Biochemist: The target is the Ig-like V-type domain of human hepatitis A virus cellular receptor 1: SVKVGGEAGPSVTLPCHYSGAVTSMCWNRGSCSLFTCQNGIVWTNGTHVTYRKDTRYKLLGDLSRRDVSLTIENTAVSDSGVYCCRVEHRGWFNDMKITVS

The starting design is a 93-residue minibinder: MKKISKKSKKELLKLLKKWESSIEKGESKSKIKKVTQQITNHKEFDNASFNFRWLVRLGGGAAIKLLGSGKYKKMVKELKKEYPPVLKEFLNQ

Co-folded model of the target and the binder:
Amino acid sequence: SVKVGGEAGPSVTLPCHYSGAVTSMCWNRGSCSLFTCQNGIVWTNGTHVTYRKDTRYKLLGDLSRRDVSLTIENTAVSDSGVYCCRVEHRGWFNDMKITVS
Amino acid sequence: MKKISKKSKKELLKLLKKWESSIEKGESKSKIKKVTQQITNHKEFDNASFNFRWLVRLGGGAAIKLLGSGKYKKMVKELKKEYPPVLKEFLNQ
């Protein structure tokens, strides 16, 4: 269930955890493409957020503990839909896709 | 993102077209790996966008993994969808 603090609109956290070393990741608005992040709303270089489309998109988890869960603050109906977490691991052929709706 | 010289753009573009053609034709795993490595080992590969780097690494990897399987044609179809926006972004860099 969603807990609301009583002042701002509801926040939603979309879970994404990974294992292993990470060189980059993105959160995509929409389903995952096989190879690219076509509508990336948050990008990281593995240690820091390097791009965020909207200040309401926050990574509040501990990046050092491989928590890249997306928190969307003050949600509205327009935030409904599919989101995809993509993580690039070191090496060839390695990624992780987690689709959330 | 970062600037890539016109000479390097031309080199990478030639390799990318060869890469895409090799995958579409379903050439050998060794040929696909070789051209993929020519791109990933290029001196300015790390200056390309994340999507360019992801497309080449993951697309080349998927092609090598799936060549000869029943999933290969579907993989190629998806690659061909994702390729044009990445190419456009690269040419504008």

Where do they meet?

Structural biologist: Binder helix 3 lies across target strand residues M25, C26, W43 and R86 and reaches the neighboring loops. One target loop presents the hydrophobic L34 and F35, which meet binder helix 4. Another carries the acidic E88 and D95, along with W92, which meets binder helix 2. All structures here are modelled, and every binding outcome is predicted from them rather than measured.

Biochemist: With that as the parent sequence, what does N51H+L58K do?

Structural biologist: Predicted binding is sharply reduced. In the parent's helix 3, N51 hydrogen-bonds to the backbone of target C37, while L58 rests against target F35, F93 and D95. The mutant cannot be placed reliably, so its contacts are unknown, and neither mutation can be blamed alone.

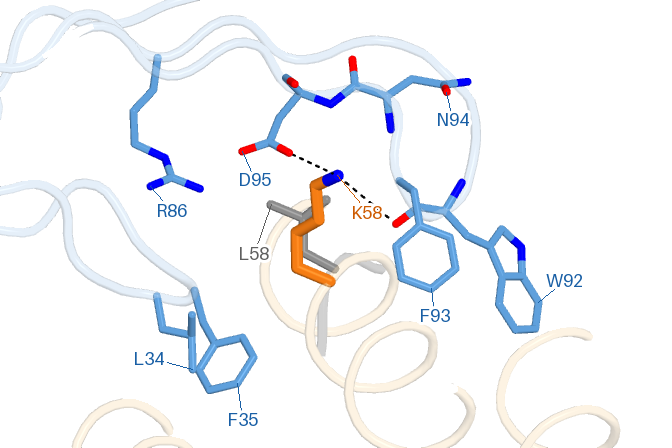
L58K is shown near target F35, F93 and D95, with the old side chain gray, the new one orange and target residues blue. Here and below, any dashes link polar atoms that lie close in one sampled model; some don't hold up in repeat predictions, and the text doesn't count them.

Biochemist: What about N51L+W54F?

Structural biologist: It scores far below the parent, with no dependable pose. Binder W54, also in helix 3, covers the target strands and hydrogen-bonds to target S24 and E88. Leucine and phenylalanine cannot form side-chain hydrogen bonds, which may matter at either position.

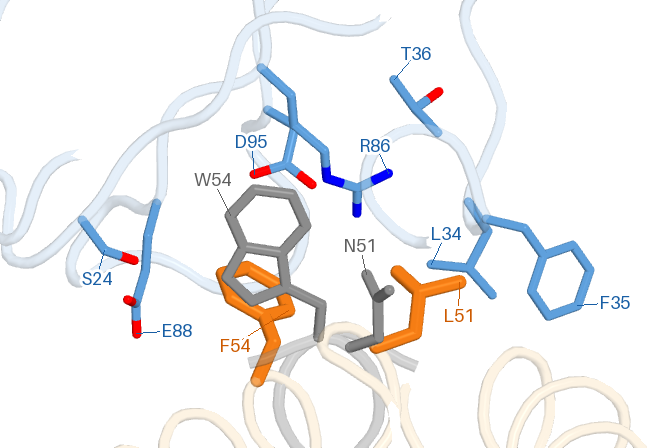
N51L+W54F is shown with target S24, T36, R86 and E88.

Biochemist: How does L58N+G59A fare?

Structural biologist: The modelled interface improves, and this becomes the parent sequence. Binder N58 gives up leucine's contacts with target F93 and D95 but hydrogen-bonds to the backbone of target F35. Binder A59 sets a methyl group against F35, which glycine only grazes, although binder L79 loses its contact there. Alanine may also steady helix 3. Either mutation could supply the gain.

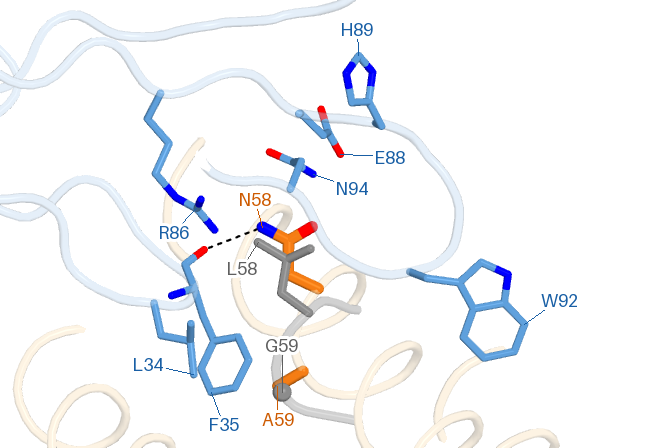
L58N+G59A is shown with target L34, F35 and R86.

Biochemist: And G61S+E82D?

Structural biologist: That design underperforms in silico. From binder helix 4, E82 hydrogen-bonds to the backbone of target L34, F35 and T36, and to the T36 side chain. Of those bonds, the shorter aspartate keeps only the one to F35. In binder helix 3, S61 finds no lasting partner, and W54 loses contact with target M25, C26 and W43.

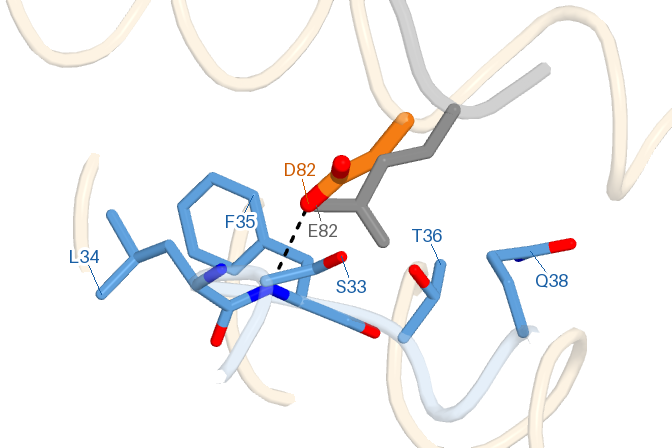
E82D is shown beside target L34, F35 and T36.

Biochemist: What does E82D do alone?

Structural biologist: Predicted binding is reduced here too. Binder D82 reaches the backbone of target L34 and F35 but misses T36. Binder N58 also loses its hold on F35, and binder W54 its hydrogen bond to target E88. Since the charge is the same, glutamate's extra reach seems to be what suits this loop.

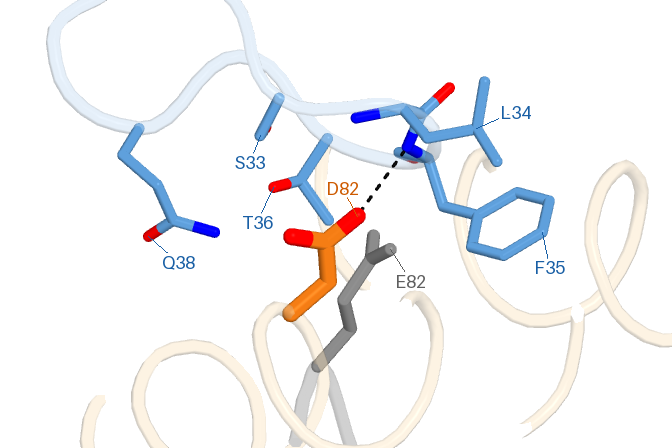
E82D is shown with target S33 through T36 and Q38.

Biochemist: What happens with N58Y+A59Y?

Structural biologist: It scores far below the parent, and no trustworthy pose emerges. Binder N58 and A59 both sit directly against target F35, so two bulky rings there could crowd the loop, though that is an inference.

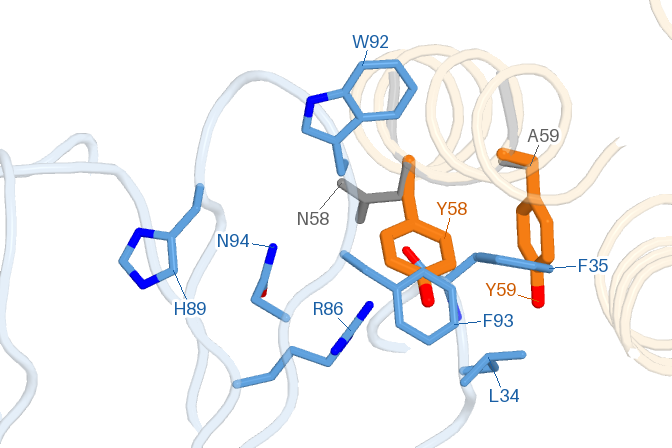
N58Y+A59Y is laid onto the earlier design's pose, near target L34, F35 and F93.

Biochemist: And F50L+L55W?

Structural biologist: The modelled interface deteriorates. Both helix 3 positions keep their partners: L50 touches target S24 and W43, adding E88, and W55 touches target F35 and T36. Binder W54 trades its hydrogen bond to target E88 for one to D95. These contacts do not clearly explain the decline.

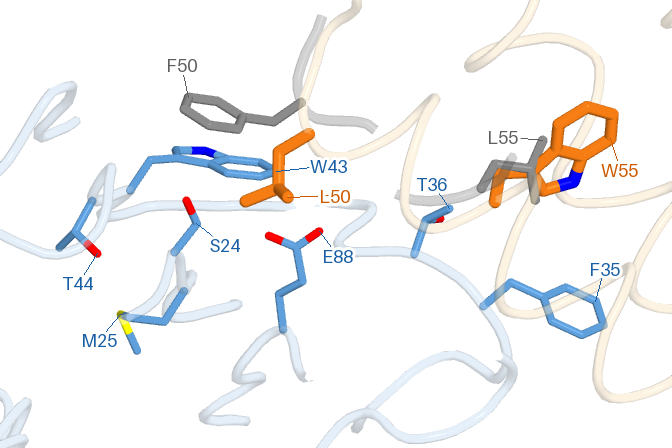
F50L+L55W is shown with target S24, F35, T36 and W43.

Biochemist: What does W54Q do?

Structural biologist: It outperforms the parent in silico and is carried forward. Glutamine gives up tryptophan's broad coverage of the strands, but stays against target E88 and hydrogen-bonds to target D95. Meanwhile binder F50 picks up target M25, C26 and E88. A smaller polar residue may suit these charged neighbors while letting F50 take over some of the packing.

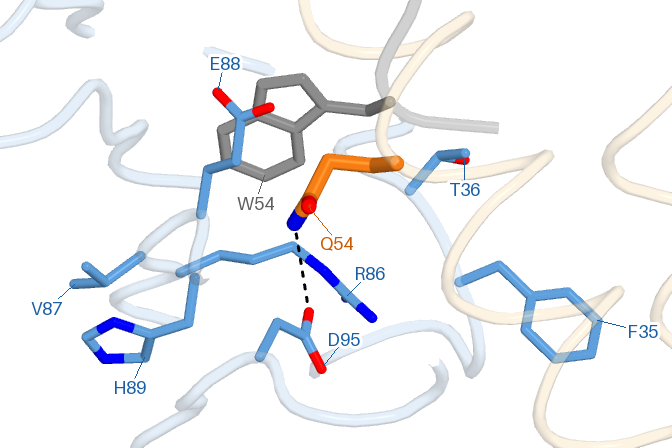
W54Q is shown with target R86, E88 and D95.

Biochemist: How about Q54Y?

Structural biologist: Predicted binding is reduced. Tyrosine lies against target F35, R86, V87 and E88, but the hydrogen bond to target D95 disappears, as does binder N58's bond to the F35 backbone. The added packing apparently fails to repay those polar losses.

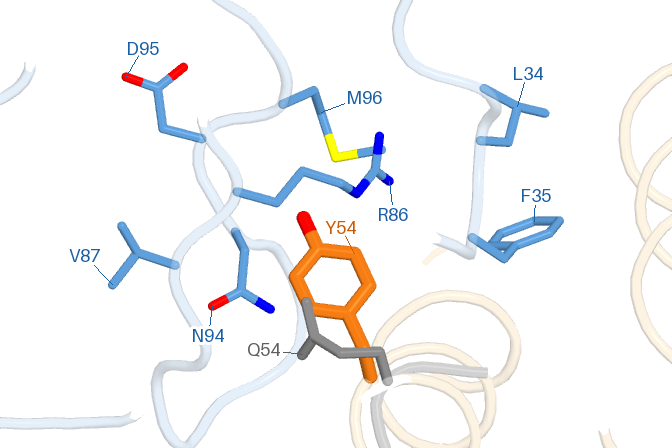
Q54Y is shown among target F35, R86, V87 and D95.

Biochemist: And N58R?

Structural biologist: Predicted binding is essentially unchanged, so the parent keeps N58. Arginine forms a salt bridge with target D95 and still touches target F35, but lacks asparagine's bond to the F35 backbone. It looks like an even trade. It also suggests that positive charge at 58 is not enough to explain the N51H+L58K result.

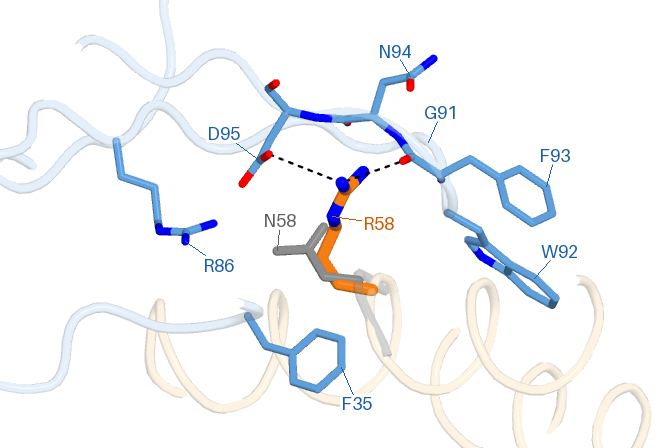
N58R is shown with target F35 and D95.

Biochemist: What comes of R57M+A59M?

Structural biologist: The modelled interface deteriorates badly. In helix 3, methionine at 57 preserves the backbone hydrogen bond with target F93 and touches target E88, R90 and W92, but cannot replace arginine's salt bridge to E88. Binder M59 still meets target F35. The lost charge pair, the extra bulk at 59, or both could be responsible.

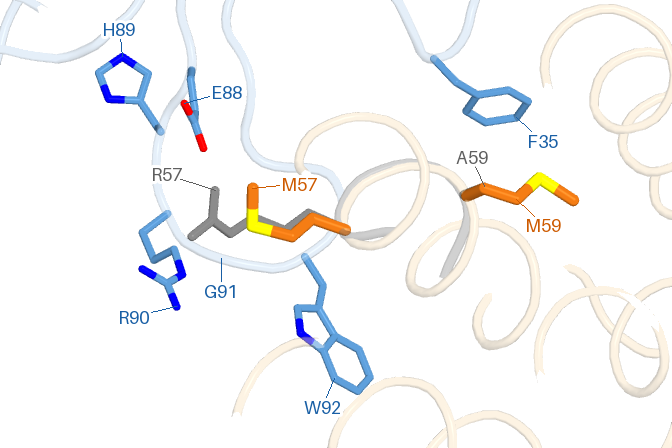
R57M+A59M is shown with target F35, E88, R90 and W92.

Biochemist: What about K65S?

Structural biologist: It scores about level with the parent and is not kept. Binder K65, farther along helix 3, touches target F93, whereas serine has no persistent contact. That interaction appears dispensable.

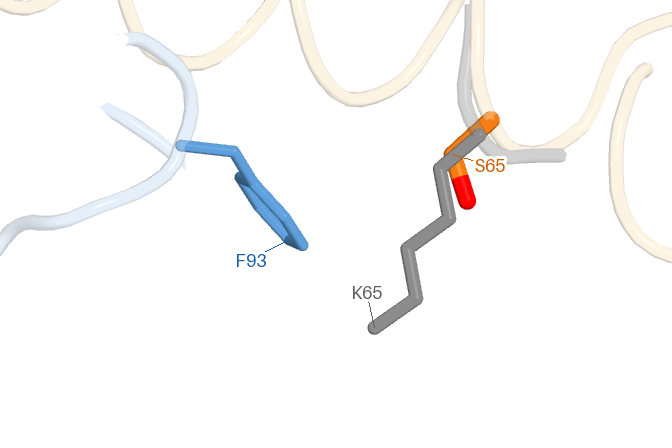
K65S is shown beside target F93.

Biochemist: And E78S?

Structural biologist: Predicted binding is about the same, and E78 stays. This helix 4 glutamate leans on target L34, and serine touches both L34 and F35. Neither makes a hydrogen bond or salt bridge to the target, so the charge probably contributes little.

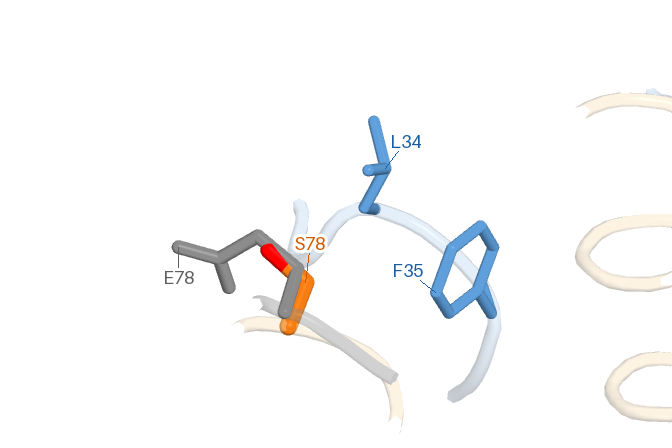
E78S is shown with target L34 and F35.

Biochemist: How does E20K+G61E do?

Structural biologist: Predicted binding is improved, and both mutations enter the parent sequence. Where glycine in helix 3 only brushes target W92 and F93, E61 lies against both and hydrogen-bonds to the F93 backbone. Binder Q54 loses its bond to target D95, and binder R57 its contact with W92. Position 20, in helix 1, has no stable target contact before or after, so G61E is the likelier contributor, but no design isolates it.

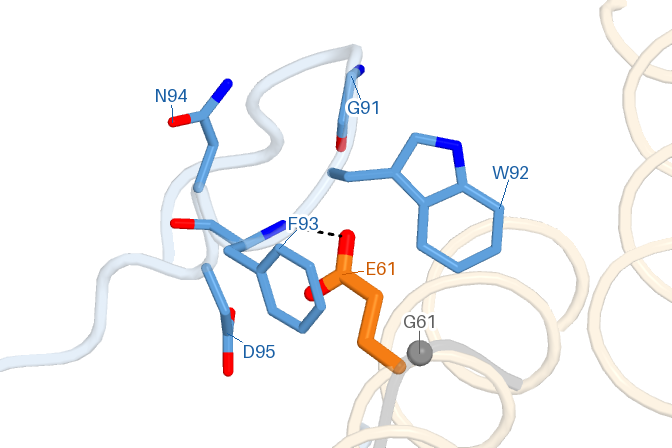
G61E is shown with target W92, F93 and N94.

Biochemist: What about F50N+A59L?

Structural biologist: It underperforms heavily in silico. Binder F50 spans target S24, M25, C26, W43, R86 and E88, and asparagine retains only W43. Binder L59 still touches target F35, but the pose shifts: binder Q54 moves toward target T36, C37 and W43, and helix 2 comes away from target W92. Losing the aromatic ring plausibly unseats the binder, though leucine may contribute.

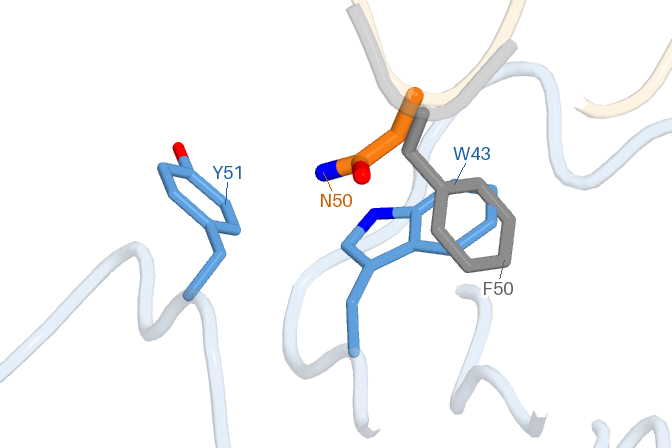
F50N is shown near target W43 and Y51, with the old binder laid onto the new pose.

Biochemist: What does Q54W do in this parent?

Structural biologist: It scores below glutamine. Tryptophan again covers the target strands and hydrogen-bonds to target S24, yet binder K33, T36 and Q37 all lose target W92. Accommodating the large ring may cost helix 2 its contact, so richer packing at one position need not help the whole interface.

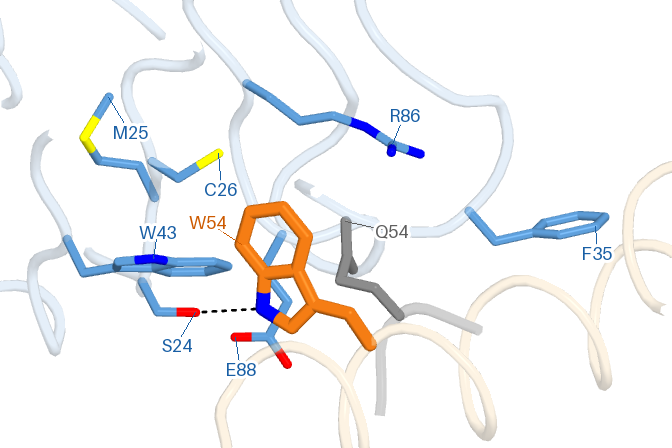
Q54W is shown with target S24, M25, C26, W43 and E88.

Biochemist: And Q54M+L79Y?

Structural biologist: Predicted binding is reduced. Binder M54 touches target R86 as well as E88, while position 79 in helix 4 hardly reaches target F35 with either side chain. Binder N58 loses its hydrogen bond to target D95. Methionine may suit this charged patch less well than glutamine, but the two mutations cannot be separated.

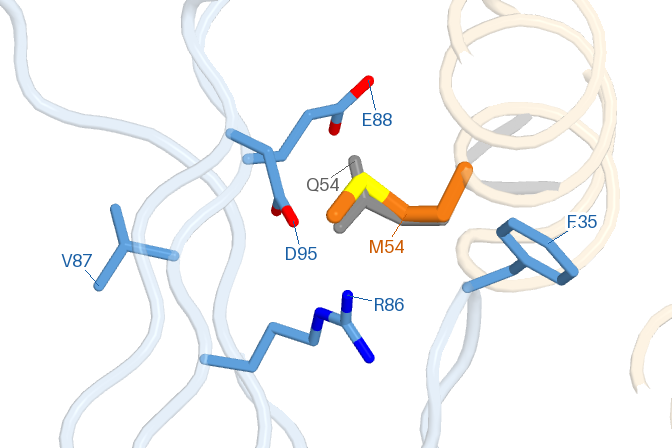
Q54M is shown with target R86, E88 and D95.

Biochemist: What does F50N do alone?

Structural biologist: The modelled interface deteriorates severely, even without A59L. Asparagine again keeps only target W43, binder Q54 again moves toward target C37, and binder R53 and R57 lose their salt bridges to target E88. The phenyl ring seems both to cover the strands and to hold helix 3 in register.

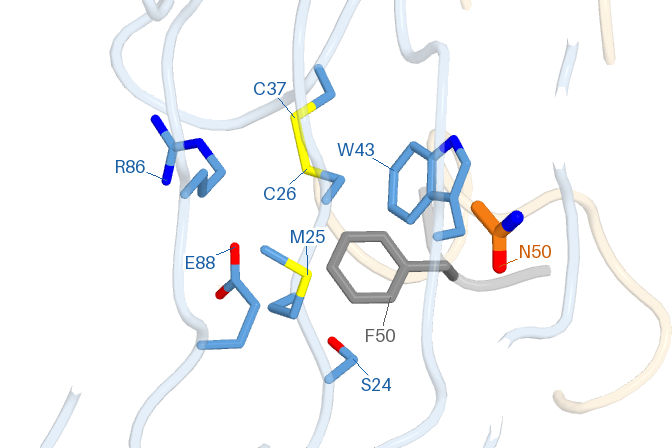
F50N is shown with target S24, M25, C26, W43 and E88.

Biochemist: How about E82R?

Structural biologist: It scores far below the parent and cannot be positioned with confidence. Binder E82's carboxylate can accept hydrogen bonds from the backbone amides of target L34, F35 and T36. Arginine is a longer, positively charged donor, so it probably cannot fill that role.

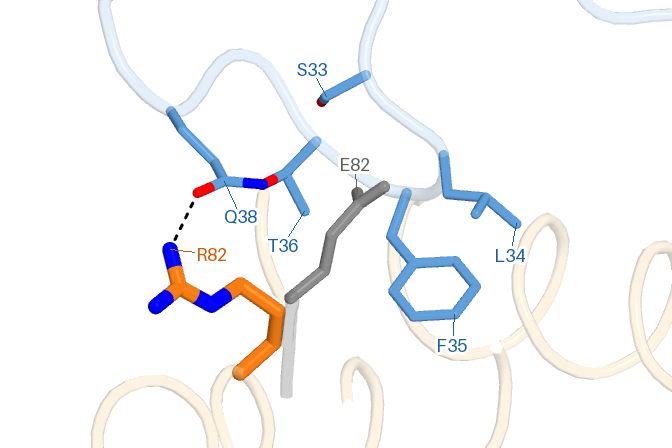
E82R is shown beside target L34, F35, T36 and Q38.

Biochemist: Which design ranks highest overall?

Structural biologist: The one carrying E20K+W54Q+L58N+G59A+G61E. It scores far above the start, and its interface is modelled with confidence. Its sequence is: MKKISKKSKKELLKLLKKWKSSIEKGESKSKIKKVTQQITNHKEFDNASFNFRQLVRNAGEAAIKLLGSGKYKKMVKELKKEYPPVLKEFLNQ

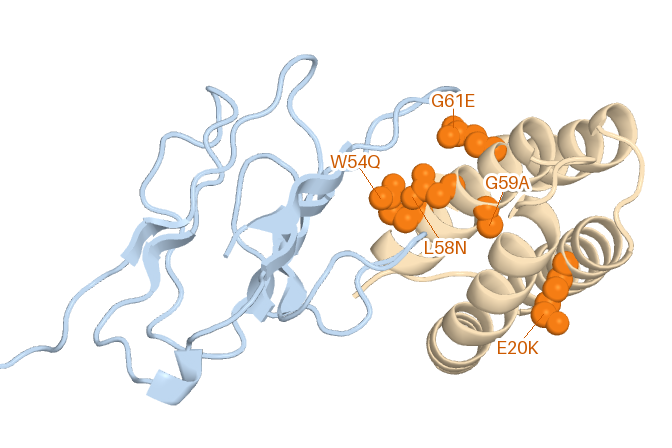
The final complex is shown with the target pale blue, the binder pale orange and side chains that differ from the start as orange spheres.

Biochemist: So what does this target want from a binder?

Structural biologist: The predictions most clearly favor phenylalanine at binder position 50, spread over the strands around target W43, and glutamate at 82, hydrogen-bonded to the target loop from L34 to T36. At binder position 54 they prefer glutamine to tryptophan or tyrosine, despite the rings' broader contacts.

Paired mutations give less direct support for binder N51 at the target C37 backbone, arginine at 57 opposite target E88, alanine at 59 against target F35, and glutamate at 61 along target W92 and F93. Binder position 58 accepts asparagine or arginine, both able to engage target D95, while 65 and 78 tolerate serine.

The predictions argue against shortening E82 or reversing its charge, placing a small polar residue at 50, or putting a large ring at 54. More tentatively, they favor keeping the positive charge at 57 and avoiding bulk at 59.